Minibinder design against the ribonuclease VapC

The starting design was a 63-residue minibinder that laid its first helix against the ribonuclease VapC from Thermaceae, supported by a loop and its third helix. All structures and binding outcomes here were computed predictions, not measurements.

Target sequence: MIPPFLDTSALVKRYDPHEPGGSEVRALLEGAKAVLVSSLAIVEAVSAFRIKERQGVFTPEEVHLAVEALEAHAALQYRSVPPRPPVLREAKRLLLRHKLRAYDALHLATALVVARVGGLHPQELPFWTADEEQAKAAEAEGLAVRRV

Starting design: MKKKRSKKETLMMTLIALLFFEQQGITPTEEQKEKLVKIIKEDPDIDPDTVEDEFKLMKIVLE

Predicted structure:
């Protein structure tokens, strides 16, 4: 079974019960064994939880519980990929071709490098995102895109 | 019934196991990586998508 790859916009939906598309993400991840993410996604998710706290959406306790859940999932289910030089080179290529922010390009580059190292055609790797510009770029690069 | 995994399946499953090792703070030697690839290719009952089998692989590969 080929594990799904999630960028941060998709991943964070697991941890906020009020996010649109959250039920679909939770169903995916409860059915998956391993889940591929960039190591940047873990850091970005914690930042997202704190932003929700500053906005009054999360209490400090809710941030704590979300971080605890995230770390438990990371230990058991998430397989995070650090942005090593091949990912950095790929991200630069993507930024020259697509309308992406730097961190979005790093997530997409990570997915493409993982497919390549894993011997997959990009169409074999599911790429989950909630960001439309990211989805367009991922489709153009040939990944099997899922929009949430 | 014992059936070897394809080269493609072996590569992806080895990658998943190596990512798990890295998360545990472990950098296998090239010899240990070769052992890992062989086990994953040759044993269809090992599933490196599960934490249980990933720990089993770590124990075997690092002994």
């Amino acid at each position: 079974m080929i594990p799904p790859f999630l960028d941060t916009s998709a991943l964070v939906k697991r941890y906020d019960p009020h996010e649109p598309g959250g039920s679909e993400v939770r169903a995916l991840l409860e059915g998956a064994k391993a889940v591929l993410v960039s190591s940047l996604a873990i850091v970005e998710a914690v930042s997202a939880f704190r932003i929700k706290e500053r906005q009054g959406v999360f209490t400090p306790e809710e941030v704590h519980l979300a971080v605890e859940a995230l770390e438990a999932h990371a230990a058991l289910q998430y397989r995070s990929v650090p942005p090593r030089p091949p990912v950095l080179r790929e991200a630069k290529r993507l930024l020259l071709r697509h309308k992406l922010r730097a961190y979005d390009a790093l997530h997409l580059a990570t997915a493409l490098v993982v497919a390549r190292v894993g011997g997959l055609h990009p169409q074999e790797l599911p790429f989950w995102t909630a960001d439309e510009e990211q989805a367009k770029a991922a489709e153009a690069e040939g990944l099997a895109v899922r929009r949430v | 019934m014992k059936k070897k995994r394809s080269k493609k399946e072996t590569l992806m499953m080895t990658l998943i196991a190596l990512l798990f090792f890295e998360q545990q703070g472990i950098t296998p030697t090239e010899e240990q990586k070769e052992k890992l690839v062989k086990i994953i290719k040759e044993d269809p009952d090992i599933d490196p998508d599960t934490v249980e089998d990933e720990f089993k692989l770590m124990k075997i590969v690092l002994e």

Along helix 1, the binder's Leu11, Met12 and Leu15 covered a nonpolar patch formed by target Val117, Gly118 and Leu120, while its Leu19, Phe20 and Gln23 gathered around target Arg79. Salt bridges joined binder Lys8, Glu22, Asp47 and Glu54 to target Glu124, Arg84, Lys33 and Arg79, respectively. Each candidate was made from the best design so far, the incumbent, and compared with it.

1. Glutamate in place of Leu15, alanine in place of Leu19 and leucine in place of Phe20 gave a binder predicted to be far looser than the incumbent. The original residues had touched target Val117, Arg79 and Val81, and the candidate could not be placed reliably. Lost nonpolar surface was a plausible cause.

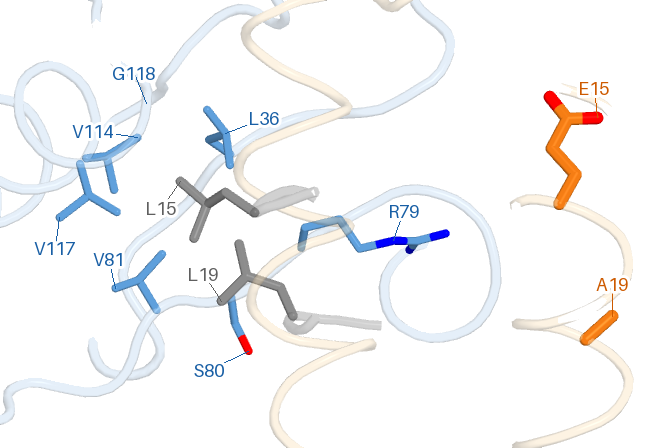
Glutamate and alanine in place of Leu15 and Leu19, overlaid on the incumbent's pose near target Val81 and Val117, with old side chains gray, new ones orange and target residues blue. Throughout, dashed lines are the polar contacts of just the one model drawn; the text goes by what most predictions agree on, which may be fewer bonds.

2. For glutamate in place of Met12, aspartate in place of Glu22 and arginine in place of Glu54, the prediction was, in short, far worse. No dependable pose emerged. Charge beside target Leu120 and disrupted salt bridges to target Arg84 and Arg79 could each have contributed.

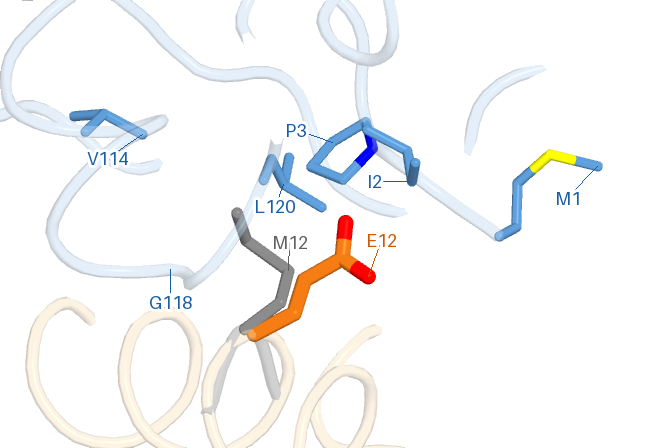
Glutamate in place of Met12, overlaid near target Pro3 and Leu120.

3. The expected effect of serine in place of both Met12 and Leu15, with glutamine in place of Phe20, was much weaker binding. The binder's position became uncertain, perhaps because small polar serines could not cover target Val117, Gly118 and Leu120.

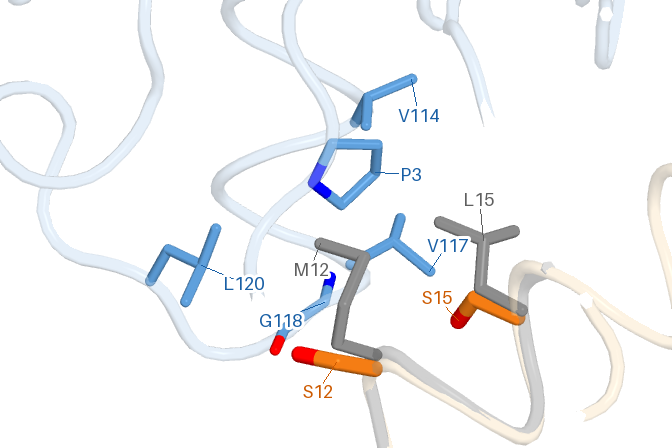
Serines in place of Met12 and Leu15, overlaid near target Val117 and Leu120.

4. Arginine in place of Lys8, phenylalanine in place of Leu11 and threonine in place of Asp47 greatly loosened predicted binding. Threonine removed the charge paired with target Lys33, and the ring may have crowded target Gly118, but there was no trustworthy pose to inspect.

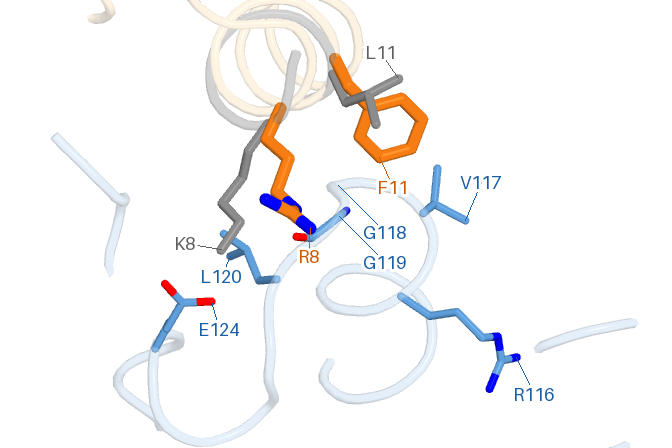
Arginine and phenylalanine in place of Lys8 and Leu11, overlaid near target Gly118 and Glu124.

5. In a word, the prediction for isoleucine in place of Lys8, valine in place of Leu19 and arginine in place of Asp47 was worse. The new contacts were unresolved. Target Glu124 and Lys33 presumably lost their salt bridges, and valine offered less reach toward target Val81.

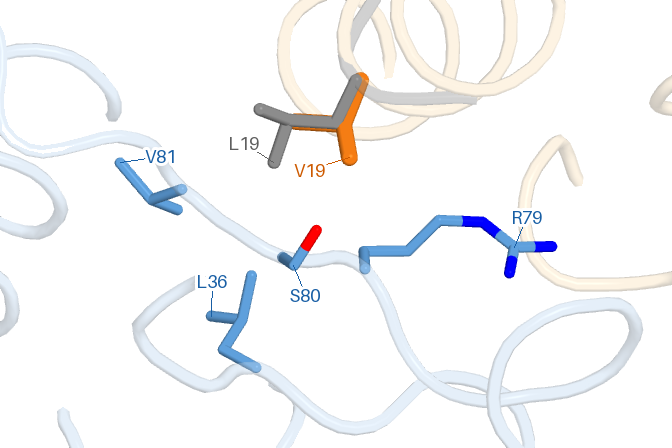
Valine in place of Leu19, overlaid near target Arg79 and Val81.

6. The computed effect of arginine in place of Glu54 alone was much weaker binding. From helix 3, the glutamate had paired with target Arg79, so the reversal probably turned attraction into repulsion. This replacement was enough to leave the binder without a settled pose.

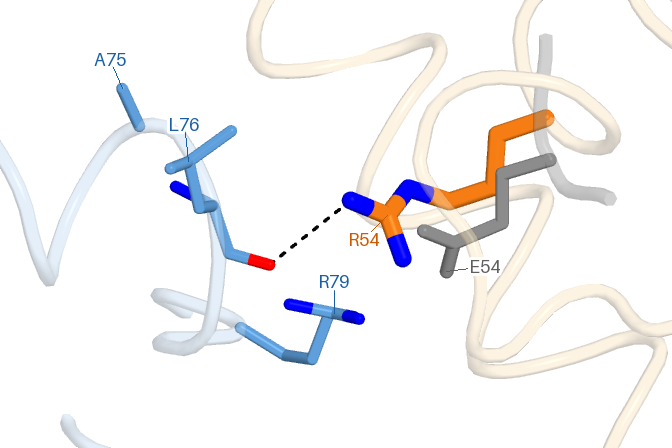
Arginine in place of Glu54, near target Leu76 and Arg79.

7. With serine in place of Met12, histidine in place of Ile16 and arginine in place of Phe20, the binder was modelled as far looser. Nonpolar residues touching target Leu120, Pro3 and Arg79 had all become polar or charged, which may explain why no clear binding arrangement appeared.

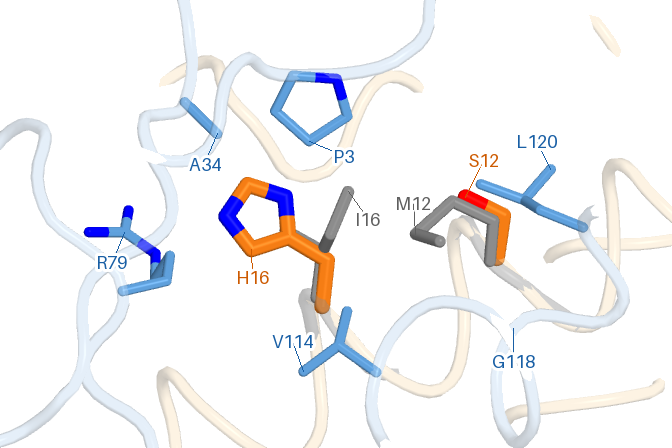
Serine and histidine in place of Met12 and Ile16, overlaid near target Pro3 and Leu120.

8. Leucine in place of Ile16 was, in a word, neutral in the prediction. Leucine kept the contact with target Pro3 and reached target Ala34 and Arg79, while binder Gln23 gained a hydrogen bond to the backbone of target Ser80. The added contacts brought no evident benefit, and isoleucine stayed.

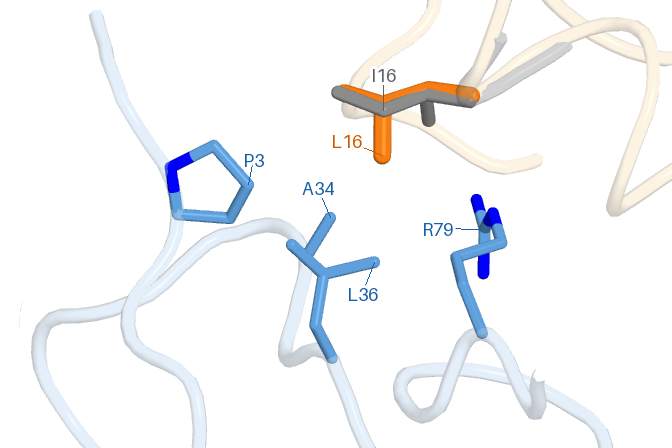
Leucine in place of Ile16, near target Pro3, Ala34 and Arg79.

9. Tyrosine in place of Phe20 made expected binding neither stronger nor weaker. Either ring lay against target Arg79, suggesting that the hydroxyl mattered little, although binder Glu22 newly touched target Pro82. The incumbent kept phenylalanine.

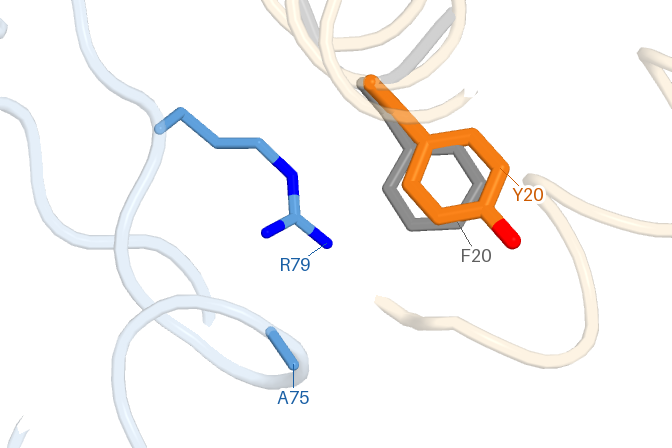
Tyrosine in place of Phe20, near target Ala75 and Arg79.

10. Leucine in place of Glu22 gave a binder predicted to be looser than the incumbent. Its placement was uncertain, but leucine could not form glutamate's salt bridge with target Arg84, which suggested that the charge was useful.

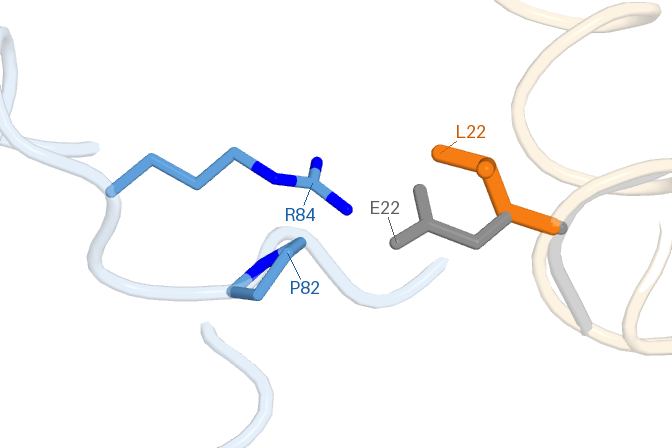
Leucine in place of Glu22, overlaid near target Pro82 and Arg84.

11. The computed verdict on phenylalanine in place of Met12 was, briefly, far better. The ring kept methionine's contacts with target Gly118 and Leu120 and added target Ile2 and Pro3. Binder Ile16 shifted from target Pro3 to Leu36, and hydrogen bonds formed from binder Gln23 to the target's Ser80 backbone and from the binder's Pro48 backbone to target Arg79. A broad, rigid ring probably spanned the two nonpolar stretches better than flexible methionine. This candidate became the incumbent.

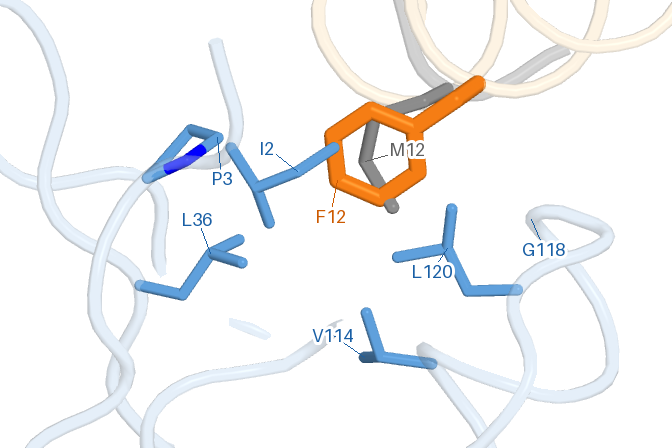
Phenylalanine in place of Met12, near target Ile2, Pro3, Gly118 and Leu120.

12. The predicted effect of glutamine in place of Leu11, leucine in place of Met13 and asparagine in place of Gln24 was stronger binding. Gln11 still touched target Gly118 and added a hydrogen bond to the backbone of target Val117, while binder Leu15 reached target Val114. Binder positions 13 and 24 made no lasting target contact before or after. Gln11 was thus a plausible cause, though never tested alone, and all three were carried forward.

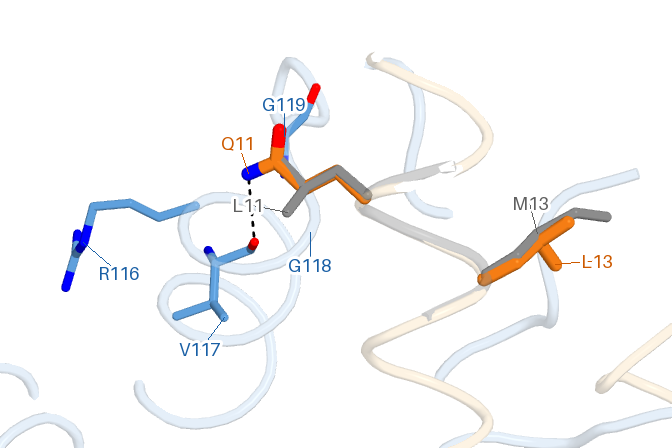
Glutamine and leucine in place of Leu11 and Met13, with target Val117 and Gly118.

13. Phenylalanine in place of Leu15 left the modelled binder looser than the incumbent. The ring touched target Val114 and Val117 as leucine had, while binder Glu54 lost its packing against target Arg79. The local contacts did not explain the result, though extra bulk may have shifted the binder.

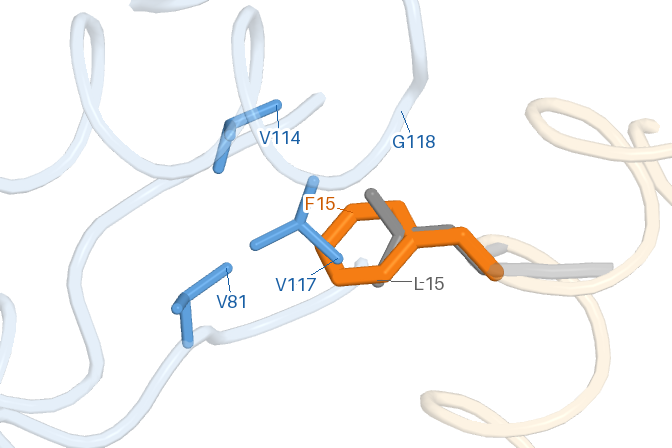
Phenylalanine in place of Leu15, near target Val114 and Val117.

14. For glutamate in place of both Lys8 and Asp49, with isoleucine in place of Leu15, the prediction was simply far worse. No reliable pose was found. Glu8 may have repelled target Glu124, and the other replacements may have fitted poorly against target Lys33 and Val117.

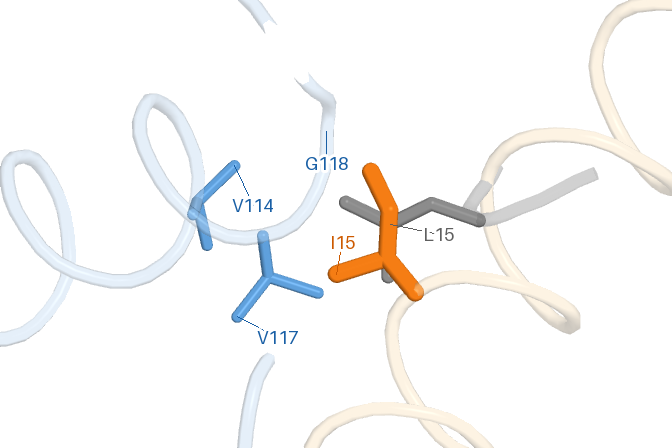
Isoleucine in place of Leu15, near target Val114 and Val117.

15. Methionine in place of Gln23 was expected to weaken binding greatly. Glutamine's amide had hydrogen-bonded to the backbone of target Ala74, Tyr78 and Ser80. Methionine had similar length but no amide, a likely reason the pose became undefined.

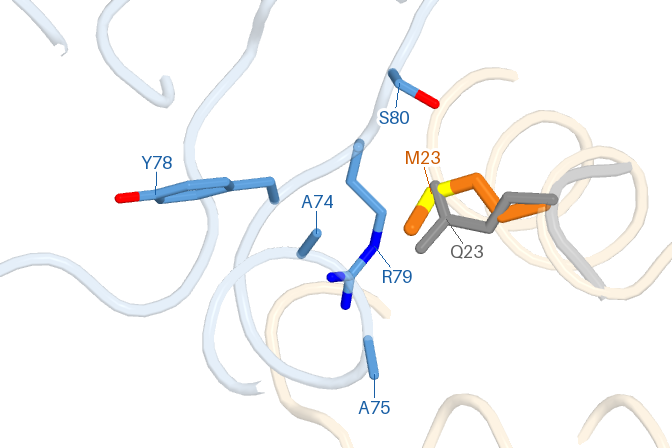
Methionine in place of Gln23, overlaid near target Ala74, Tyr78 and Ser80.

16. Tyrosine in place of Asp49 gave a binder predicted to be tighter than the incumbent. This loop residue still touched target Lys33 and Ala34 and now reached target Met1 and Pro3. The wider nonpolar coverage apparently outweighed the packing lost between binder Lys8 and target Leu120, and between binder Ile16 and target Leu36 and Arg79. The replacement was kept.

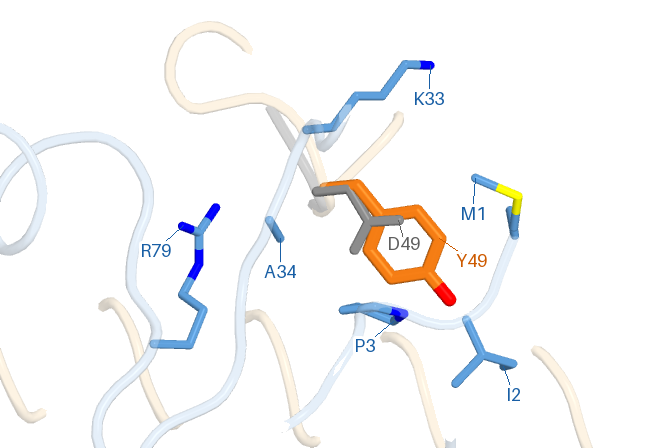
Tyrosine in place of Asp49, near target Met1, Pro3, Lys33 and Ala34.

17. Methionine in place of Phe12, glutamate in place of Gln23 and aspartate in place of Val51 were, in sum, predicted to be far worse. The candidate had no convincing pose. It gave up the ring at position 12, lost a hydrogen-bond donor and introduced charge beside target Leu76, any of which could have hurt.

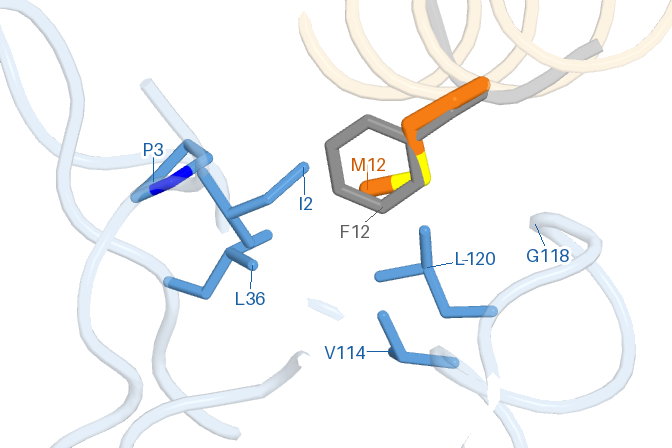
Methionine in place of Phe12, overlaid near target Ile2, Pro3 and Leu120.

The best design was candidate 16, predicted to bind far better than the start. It carried Gln11, Phe12, Leu13, Asn24 and Tyr49, and its interface was modelled with confidence.

Final design: MKKKRSKKETQFLTLIALLFFEQNGITPTEEQKEKLVKIIKEDPDIDPYTVEDEFKLMKIVLE

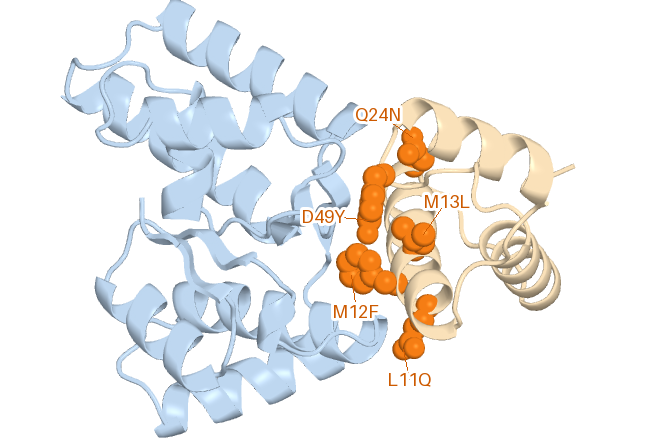
The final complex, with the target pale blue, the binder pale orange and side chains that differ from the start as orange spheres.

Against this target, the predictions favored aromatic side chains at binder positions 12 and 49, both reaching the target's nonpolar amino terminus. They also favored glutamine at 23 for hydrogen bonds to the target backbone, and glutamates at 22 and 54 opposite target Arg84 and Arg79. Leucine suited position 15 better than phenylalanine, while glutamine at 11 was supported only as part of a group. Position 16 accepted isoleucine or leucine, and position 20 phenylalanine or tyrosine.

The predictions disfavored positive charge at binder position 54 and nonpolar replacements at 22 or 23. Less certainly, since the replacements came in combination, they argued against small polar or charged residues at 12 and 15, shortening Leu19, and breaking the salt bridges made by binder Lys8 and Asp47.